# Minibinder variants against the bulb-type lectin domain of rice LECRK4

The target is the bulb-type lectin domain of the G-type lectin S-receptor-like serine/threonine-protein kinase LECRK4 from Oryza sativa subsp. indica.

Target sequence: QNISLGTSLTTQGPNNAWLSPSGDFAFGFRPIDGNSSFYLLAIWFNKISDKTATWYAKTSEQEPQPIQVPSGSILQFTSTGVLSLRDPTNREVWNPGATGAPYASMLDTGNFVIAAAGGSTISWETF

Starting minibinder sequence: GVRATYSDGTEMKTVVIKDGKISIDASGLDPNKTIIAIATDKNGIKAYRATFVDKNGIITIKISNIVPVDPNIVVPSDKEIDTIKIIELKDLR

In silico complex, binder last:
Amino acid sequence: QNISLGTSLTTQGPNNAWLSPSGDFAFGFRPIDGNSSFYLLAIWFNKISDKTATWYAKTSEQEPQPIQVPSGSILQFTSTGVLSLRDPTNREVWNPGATGAPYASMLDTGNFVIAAAGGSTISWETF
Amino acid sequence: GVRATYSDGTEMKTVVIKDGKISIDASGLDPNKTIIAIATDKNGIKAYRATFVDKNGIITIKISNIVPVDPNIVVPSDKEIDTIKIIELKDLR
């Protein structure tokens, strides 16, 4: 249920998404329709065939563009409690800014949350 | 402005758009259930957001967080949103 420090997702293989406990929502790498070598970092409805996204990472708030990453990209929840999206050249392309988190969670509400230090409050969330 | 309806077609009475947010009075809904807001613009483009009814009975949706089906489609502005439909997750199948 909780996502532990030191875990990661990759664009291929069985570890491409973290599921909510019910399996209704997934947070992870969603292939872009019509361009399967590229991925969004997204939340989607996992139990329908369309895998409709309800959230994806964006470049900035002023002129937001979807972040699109190639195959071989990695999302890491590091040992220091940082969530970091890196492309295959190991460049960080997205980071929500939370640090020191003890865990993260993909919730059955459709919210992905990063816990604050101490674990009782939310440091960052997709809602 | 914007009309909001529940899945059975019942119109929700209070919809406020202010500061890039849509606030809907949904005090008759169960606050512990995930709901899906489907925003449709005047051109028929749909965008989806998972959300919930808060403890005060209010659904709040940041317009910037509404996600089109196709990520290459521009997110609808509050001036282009025509309707919002509120459904339960089970209604997606």

All complex structures are predicted, and every effect on binding is computed from them rather than measured.

(1) The F52→G, P71→Y variant is predicted to lose affinity relative to the starting design, which serves as the parent. In the parent, binder F52 on strand 5 lies against target F127, and the binder's loop residue P71 rests on target L40, Y56 and P66. The variant cannot be placed reliably on the target, so its contacts are unknown. Glycine removes an aromatic ring and tends to destabilize strands, while tyrosine replaces a compact, rigid residue with a bulky one. Either could contribute, and neither is kept.

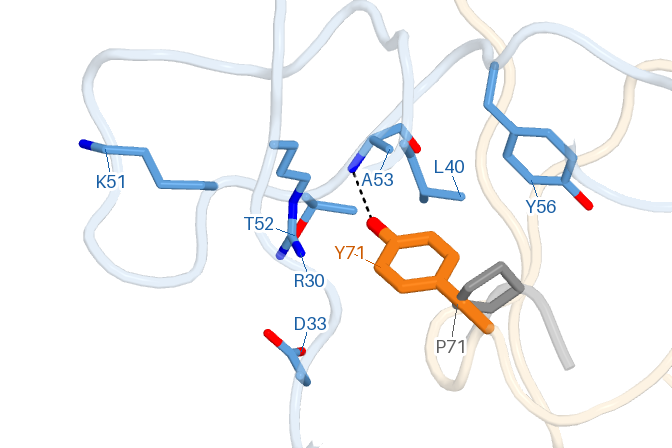
P71→Y is shown with the old side chain in gray, the new one in orange and target residues, including L40, T52, A53 and Y56, in blue. Here and below, any dashes link polar atoms that lie close in one sampled model; a bond that most other predictions lack is treated as absent in the text.

(2) As far as predicted binding goes, the combination T34→H, N65→Y, V67→I is highly detrimental. All three positions lie in binder loops. In the parent, T34 contacts target F25 and T109 and hydrogen-bonds to the backbone of target D108 and T109. Binder V67 lies along target A53 to Y56, whereas N65 only grazes the surface. The variant has no dependable binding geometry. Histidine may be unable to reproduce threonine's short-range hydrogen bonds, but its effect is not isolated. The parent stays.

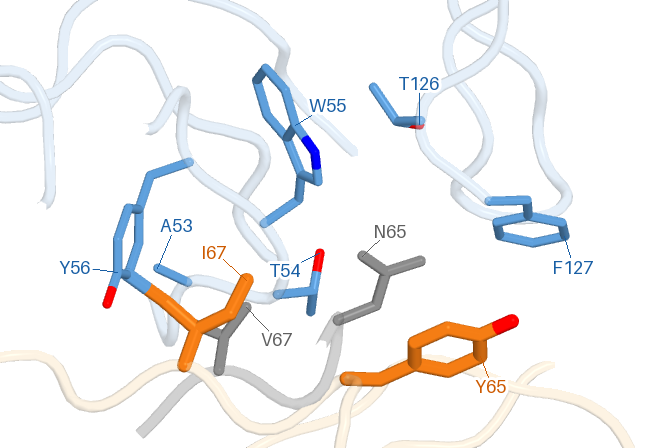
V67→I and N65→Y are shown with target A53 to Y56, T126 and F127.

(3) The P71→L variant's modelled engagement with the target fades sharply. The parent's proline meets target L40, Y56 and P66, but with leucine the binder finds no well-defined position. Hydrophobic character alone therefore seems insufficient here, and proline's compact ring or its restraint on the loop may matter. Proline is retained.

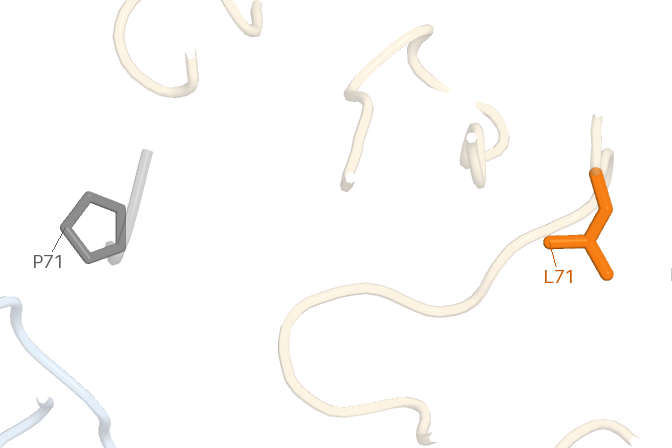
P71→L is shown with the old binder laid onto the new pose, and no target residue lies near enough to be drawn.

(4) Together, Y48→Q, R49→W and T51→F leave the design a much weaker binder in the prediction. On the parent's strand 5, Y48 rests against target T52, R49 contacts target F127 and hydrogen-bonds to the backbone of target T126, and T51 just reaches target F127. The variant's placement is too uncertain to assign contacts. Removing one ring and adding two may spoil the strand's fit, though no single mutation can be blamed. All three are dropped.

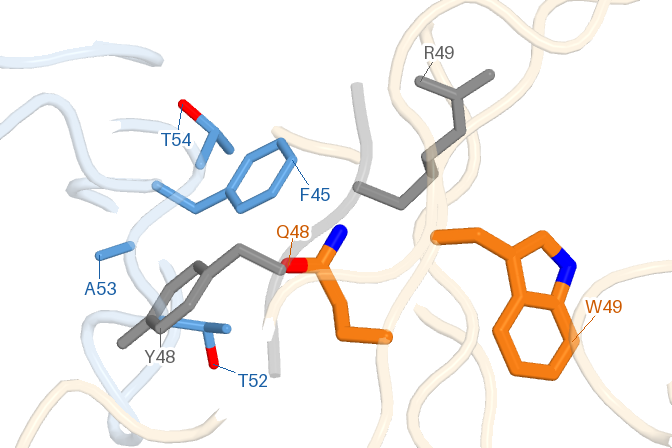
Y48→Q and R49→W are shown near target F45, T52, A53 and T54, with the old binder superposed on the new pose.

(5) The V67→I variant is expected to keep roughly the affinity of the parent. Valine spans target A53, T54, W55 and Y56, whereas the larger isoleucine meets target Y56, K58 and P64. Binder R49 also shifts, leaving target T126 and F127 for target T54. The interface appears to absorb the extra carbon by rearranging, so this mutation alone does not account for variant 2. The parent keeps valine.

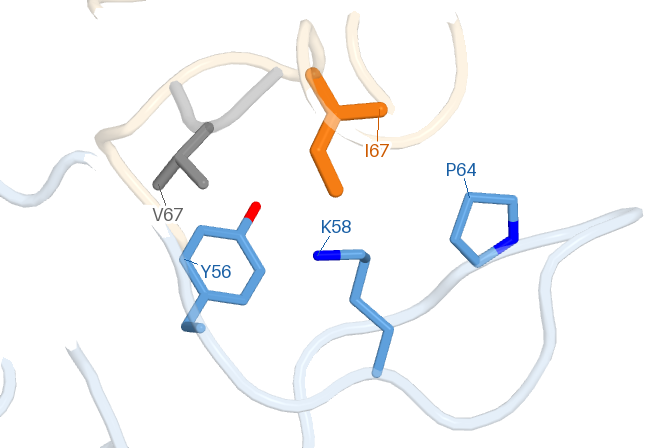
V67→I is shown with target Y56, K58 and P64, with the old binder superposed on the new pose.

(6) For computed binding, L89→H with L92→I is about neutral. Both binder loop positions keep their partners: target D24, F25 and F45 for residue 89, and target F45 for residue 92. Elsewhere, the backbone of binder P68 gains a hydrogen bond to target Y56, and binder F52 loses target F127. The aromatic patch seems to accept other side chains of similar bulk. Neither mutation is carried forward.

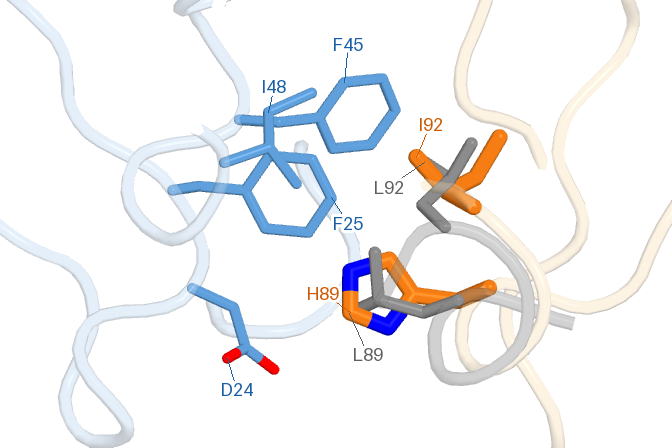
L89→H and L92→I are shown with target D24, F25, F45 and I48.

(7) The R49→S, V69→P, R93→L variant's engagement with the target is predicted to intensify greatly. On strand 5, serine gives up arginine's contacts with target T126 and F127, and binder K62 now lies against target F127. In the binder's loops, P69 brushes target D33, where valine had no steady partner, and L93 lightly touches target D24, K47 and I48. These modest contacts do not explain so large a gain. Proline may stiffen its loop, and losing a positive charge near target K47 may ease repulsion, but the effects cannot be separated. This variant becomes the parent.

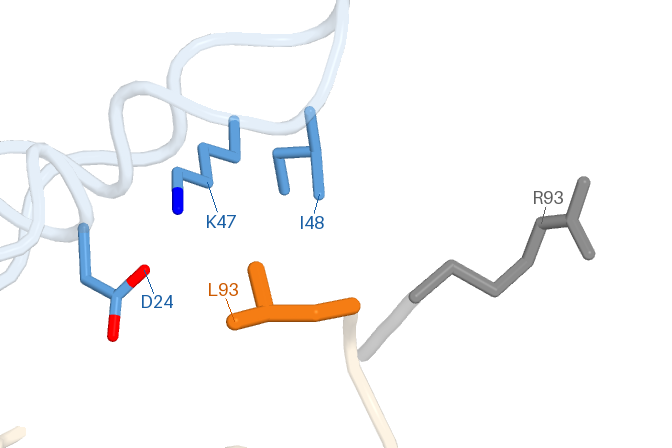
R93→L is shown with target D24, K47 and I48.

(8) G28→K, T51→A and F52→Q leave the design about as good a predicted binder as the new parent. Binder loop position 28 has no steady target contact in either form, and position 51 remains at the margin. Binder residue 52 moves from target F127 to T109, while binder I36 trades target F45 for F25. The exchanges appear to balance, suggesting that a ring at position 52 is dispensable. The parent is unchanged.

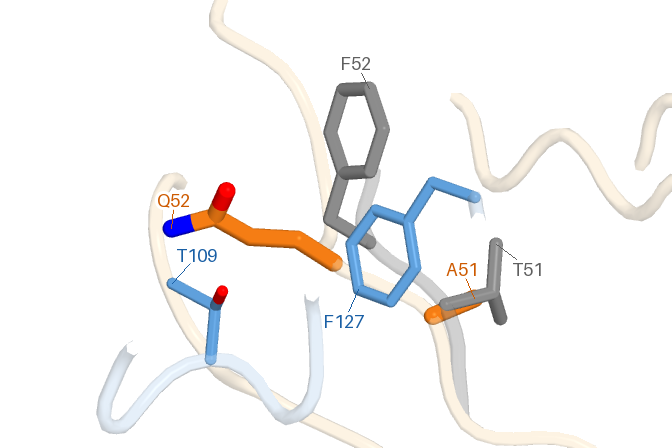
F52→Q and T51→A are shown with target T109 and F127.

(9) The I36→L, N65→L, L92→I variant is predicted to lose a great deal of affinity. Binder residues 36, on strand 4, and 92 still contact target F45. The parent's N65 hydrogen-bonds to the backbone of target T126, which a leucine side chain cannot do, and L65 instead bonds to target K58 through its own backbone. Binder T34 and A50 both lose target F25. The missing amide and poorer coverage of that ring are plausible causes, although no mutation is tested alone. None is kept.

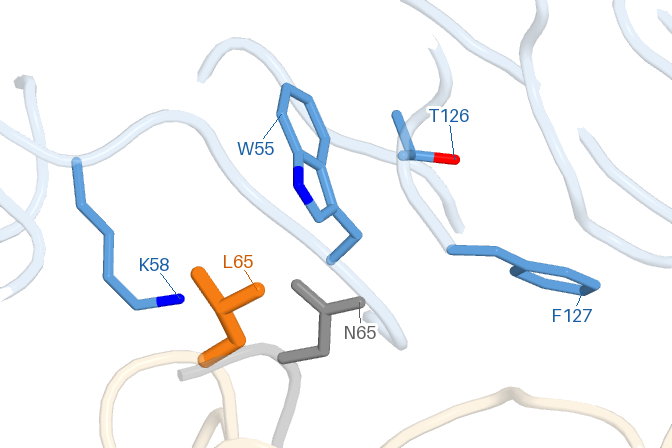
N65→L is shown with target W55, K58, T126 and F127.

(10) As far as modelled binding goes, F52→T with P71→Y is roughly neutral. Binder residue 52 exchanges target F127 for T109. Tyrosine leaves the proline's site on target I32, L40 and P66 and lies against target D33 and G34, which may compensate. Variant 1 carries the same tyrosine and fares worse, but both its parent and its residue 52 differ, so the contrast has no single explanation. The parent stays.

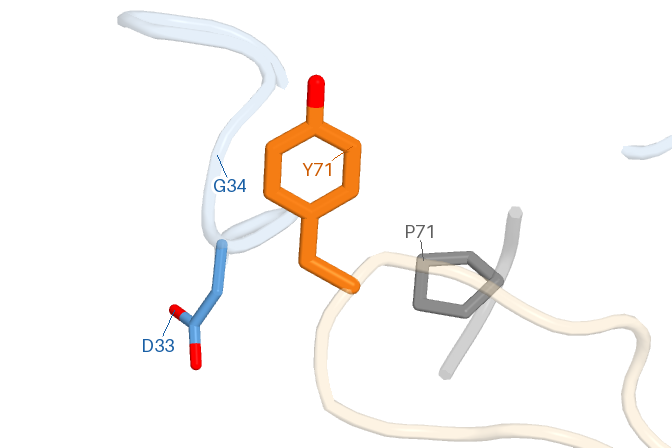
P71→Y is shown with target D33 and G34, with the old binder superposed on the new pose.

(11) The T51→A variant's predicted engagement with the target remains steady. Threonine only skims target T109 and F127, and alanine still skims the latter. Nearby contacts shuffle, with binder A50 gaining target T54 and binder F52 losing target F127. The threonine side chain seems to contribute little, and the mutation is not adopted here.

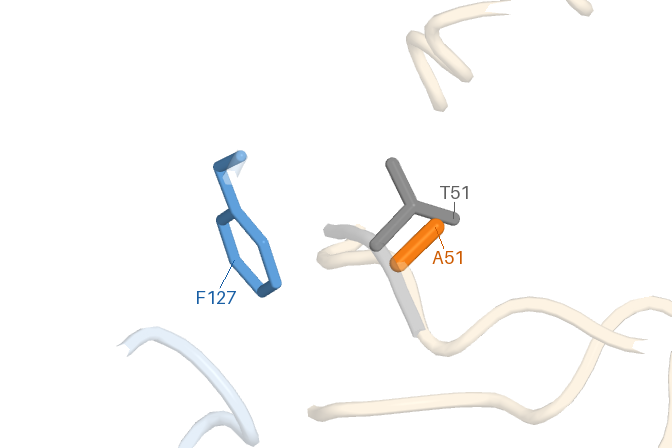
T51→A is shown with target F127.

(12) A50→E, S64→N and P71→I are computed to leave the design a far weaker binder. In the parent, A50 sits against target F25, loop residue S64 hydrogen-bonds with target K58 and E61, and P71 covers target I32, L40 and P66. No reliable complex emerges for the variant. Forcing a charged glutamate into a close nonpolar contact is probably costly, although either loop mutation could also contribute. All three are discarded.

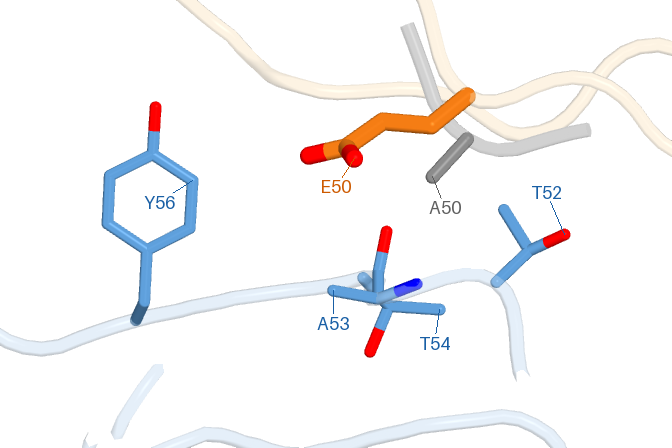
A50→E is shown near target T52, A53, T54 and Y56, with the old binder superposed on the new pose.

(13) The P71→V variant is expected to lose affinity for the target. Valine retains target L40 and P66 but not I32. Among other shifts, binder T34 stops packing against target T109, and the backbone of binder S64 loses its hydrogen bond to target K58. As in variant 3, an aliphatic side chain falls short of proline, perhaps because the ring both fits this site and shapes the loop. Proline stays.

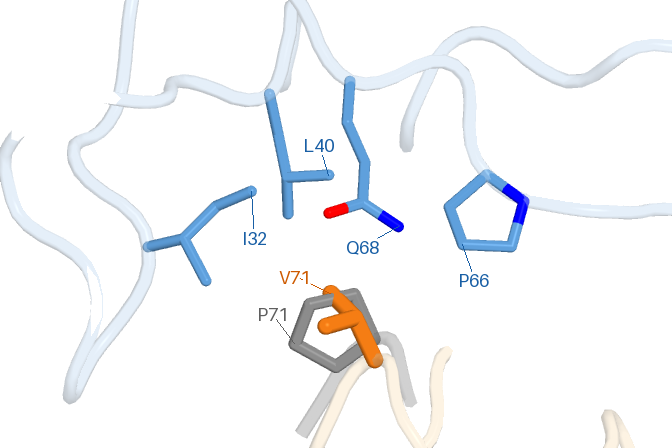
P71→V is shown with target I32, L40, P66 and Q68.

(14) For predicted binding, the set T14→G, I36→V, D78→Y is detrimental. Binder loop position 14 has no steady target partner before or after, and V36 keeps the contact with target F45. Binder Y78, also in a loop, adds a hydrogen bond to the backbone of target E61 that aspartate does not make, while binder K62 loses target F127. That loss may outweigh the new bond, but the contacts do not identify the responsible mutation. The parent is retained.

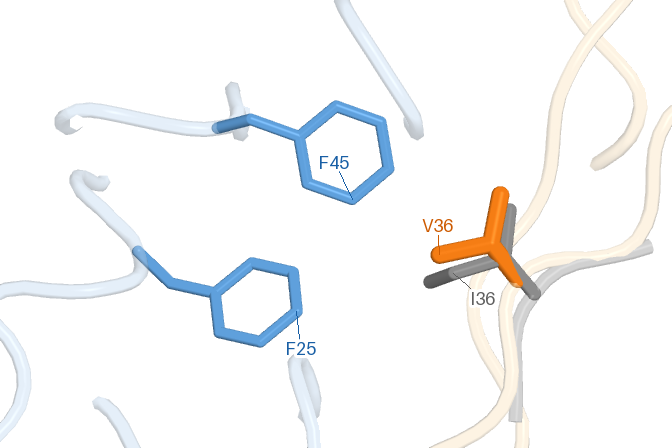
I36→V is shown with target F25 and F45.

(15) The I36→V, F52→Q variant's engagement with the target intensifies in the prediction. Valine holds target F45, while glutamine replaces phenylalanine's packing on target F127 with glancing contacts to target T109 and F127. Binder L92 and L93 both gain target I48, possibly because a smaller residue 36 lets the binder's C-terminus settle closer. Each mutation also occurs in a variant that does not improve (8 and 14), so the credit belongs to the pair. This variant becomes the parent.

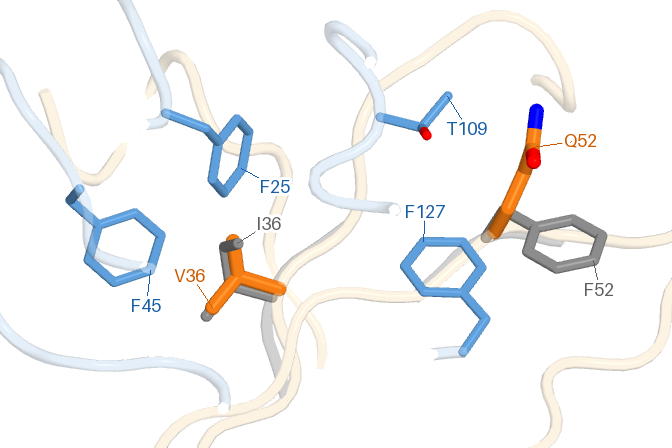
I36→V and F52→Q are shown with target F25, F45, T109 and F127.

(16) T14→G, D41→L and T51→A leave the design a stronger predicted binder. Binder positions 14 and 41, the latter on strand 4, make no steady target contact before or after, and position 51 stays at the fringe of target T109 and F127. Binder N65 gains a hydrogen bond to target W55. Contacts at the mutated sites do not explain the gain, which may arise indirectly through the binder's conformation. All three mutations pass into the parent.

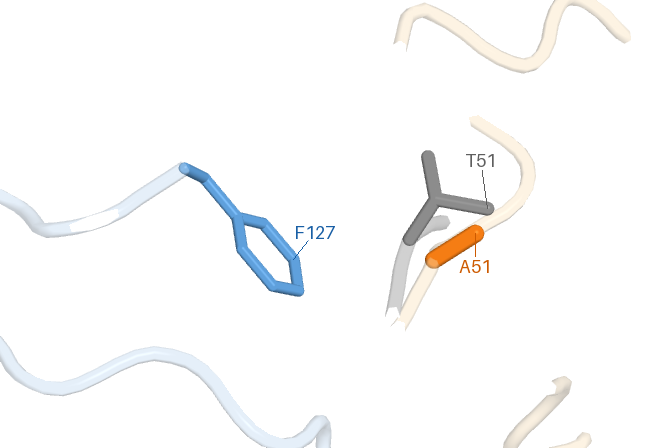
T51→A is shown beside target F127.

(17) The P76→T variant is predicted to gain slightly in affinity. Proline in this binder loop has no steady partner, whereas threonine rests against target P64. A small added contact at the rim of the interface is consistent with a small benefit, and the mutation is kept.

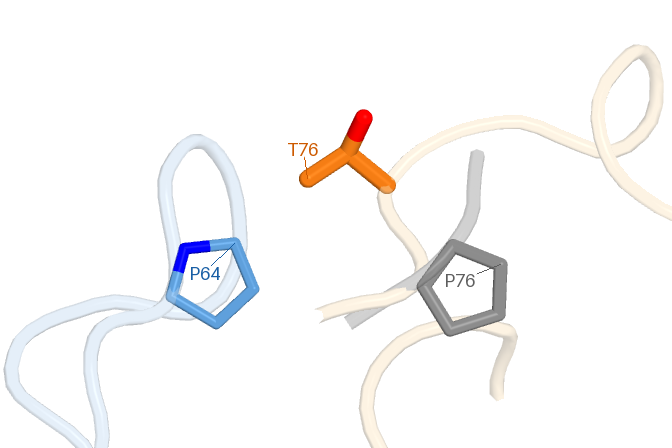
P76→T is shown with target P64.

Variant 17 is the best design overall, with a confidently modelled interface and far better predicted binding than the start. It carries T14→G, I36→V, D41→L, R49→S, T51→A, F52→Q, V69→P, P76→T and R93→L.

Final sequence: GVRATYSDGTEMKGVVIKDGKISIDASGLDPNKTIVAIATLKNGIKAYSAAQVDKNGIITIKISNIVPPDPNIVVTSDKEIDTIKIIELKDLL

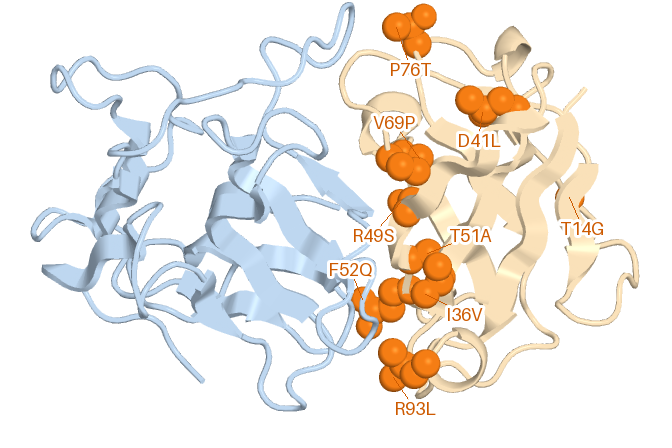
The final complex is shown with the target in pale blue, the binder in pale orange and the side chains that differ from the start as orange spheres.

The predictions favor a binder that covers target F25 and F45 with small or medium nonpolar side chains, here V36, A50, L89 and L92, and extends to target K47 and I48 through L93. Binder Y48 rests on target T52, V67 follows target A53 to Y56, and P71 meets target L40 and P66. Short polar side chains are favored where hydrogen bonds form: binder T34 to the backbone of target D108, S64 to target E61, and N65 to target K58 and the backbone of target T126. Target F127 needs no aromatic partner, being met by binder A50, Q52 and K62, and binder T76 adds a minor contact with target P64. The largest predicted gain comes from binder S49, P69 and L93 as a group.

The clearest substitutions to avoid are leucine and valine at binder position 71, each of which lowers predicted binding on its own. On the weaker evidence of combined mutations, the predictions also disfavor replacing binder T34 or N65 with bulkier residues, placing a charge at position 50, and crowding positions 49 and 51 with aromatic rings.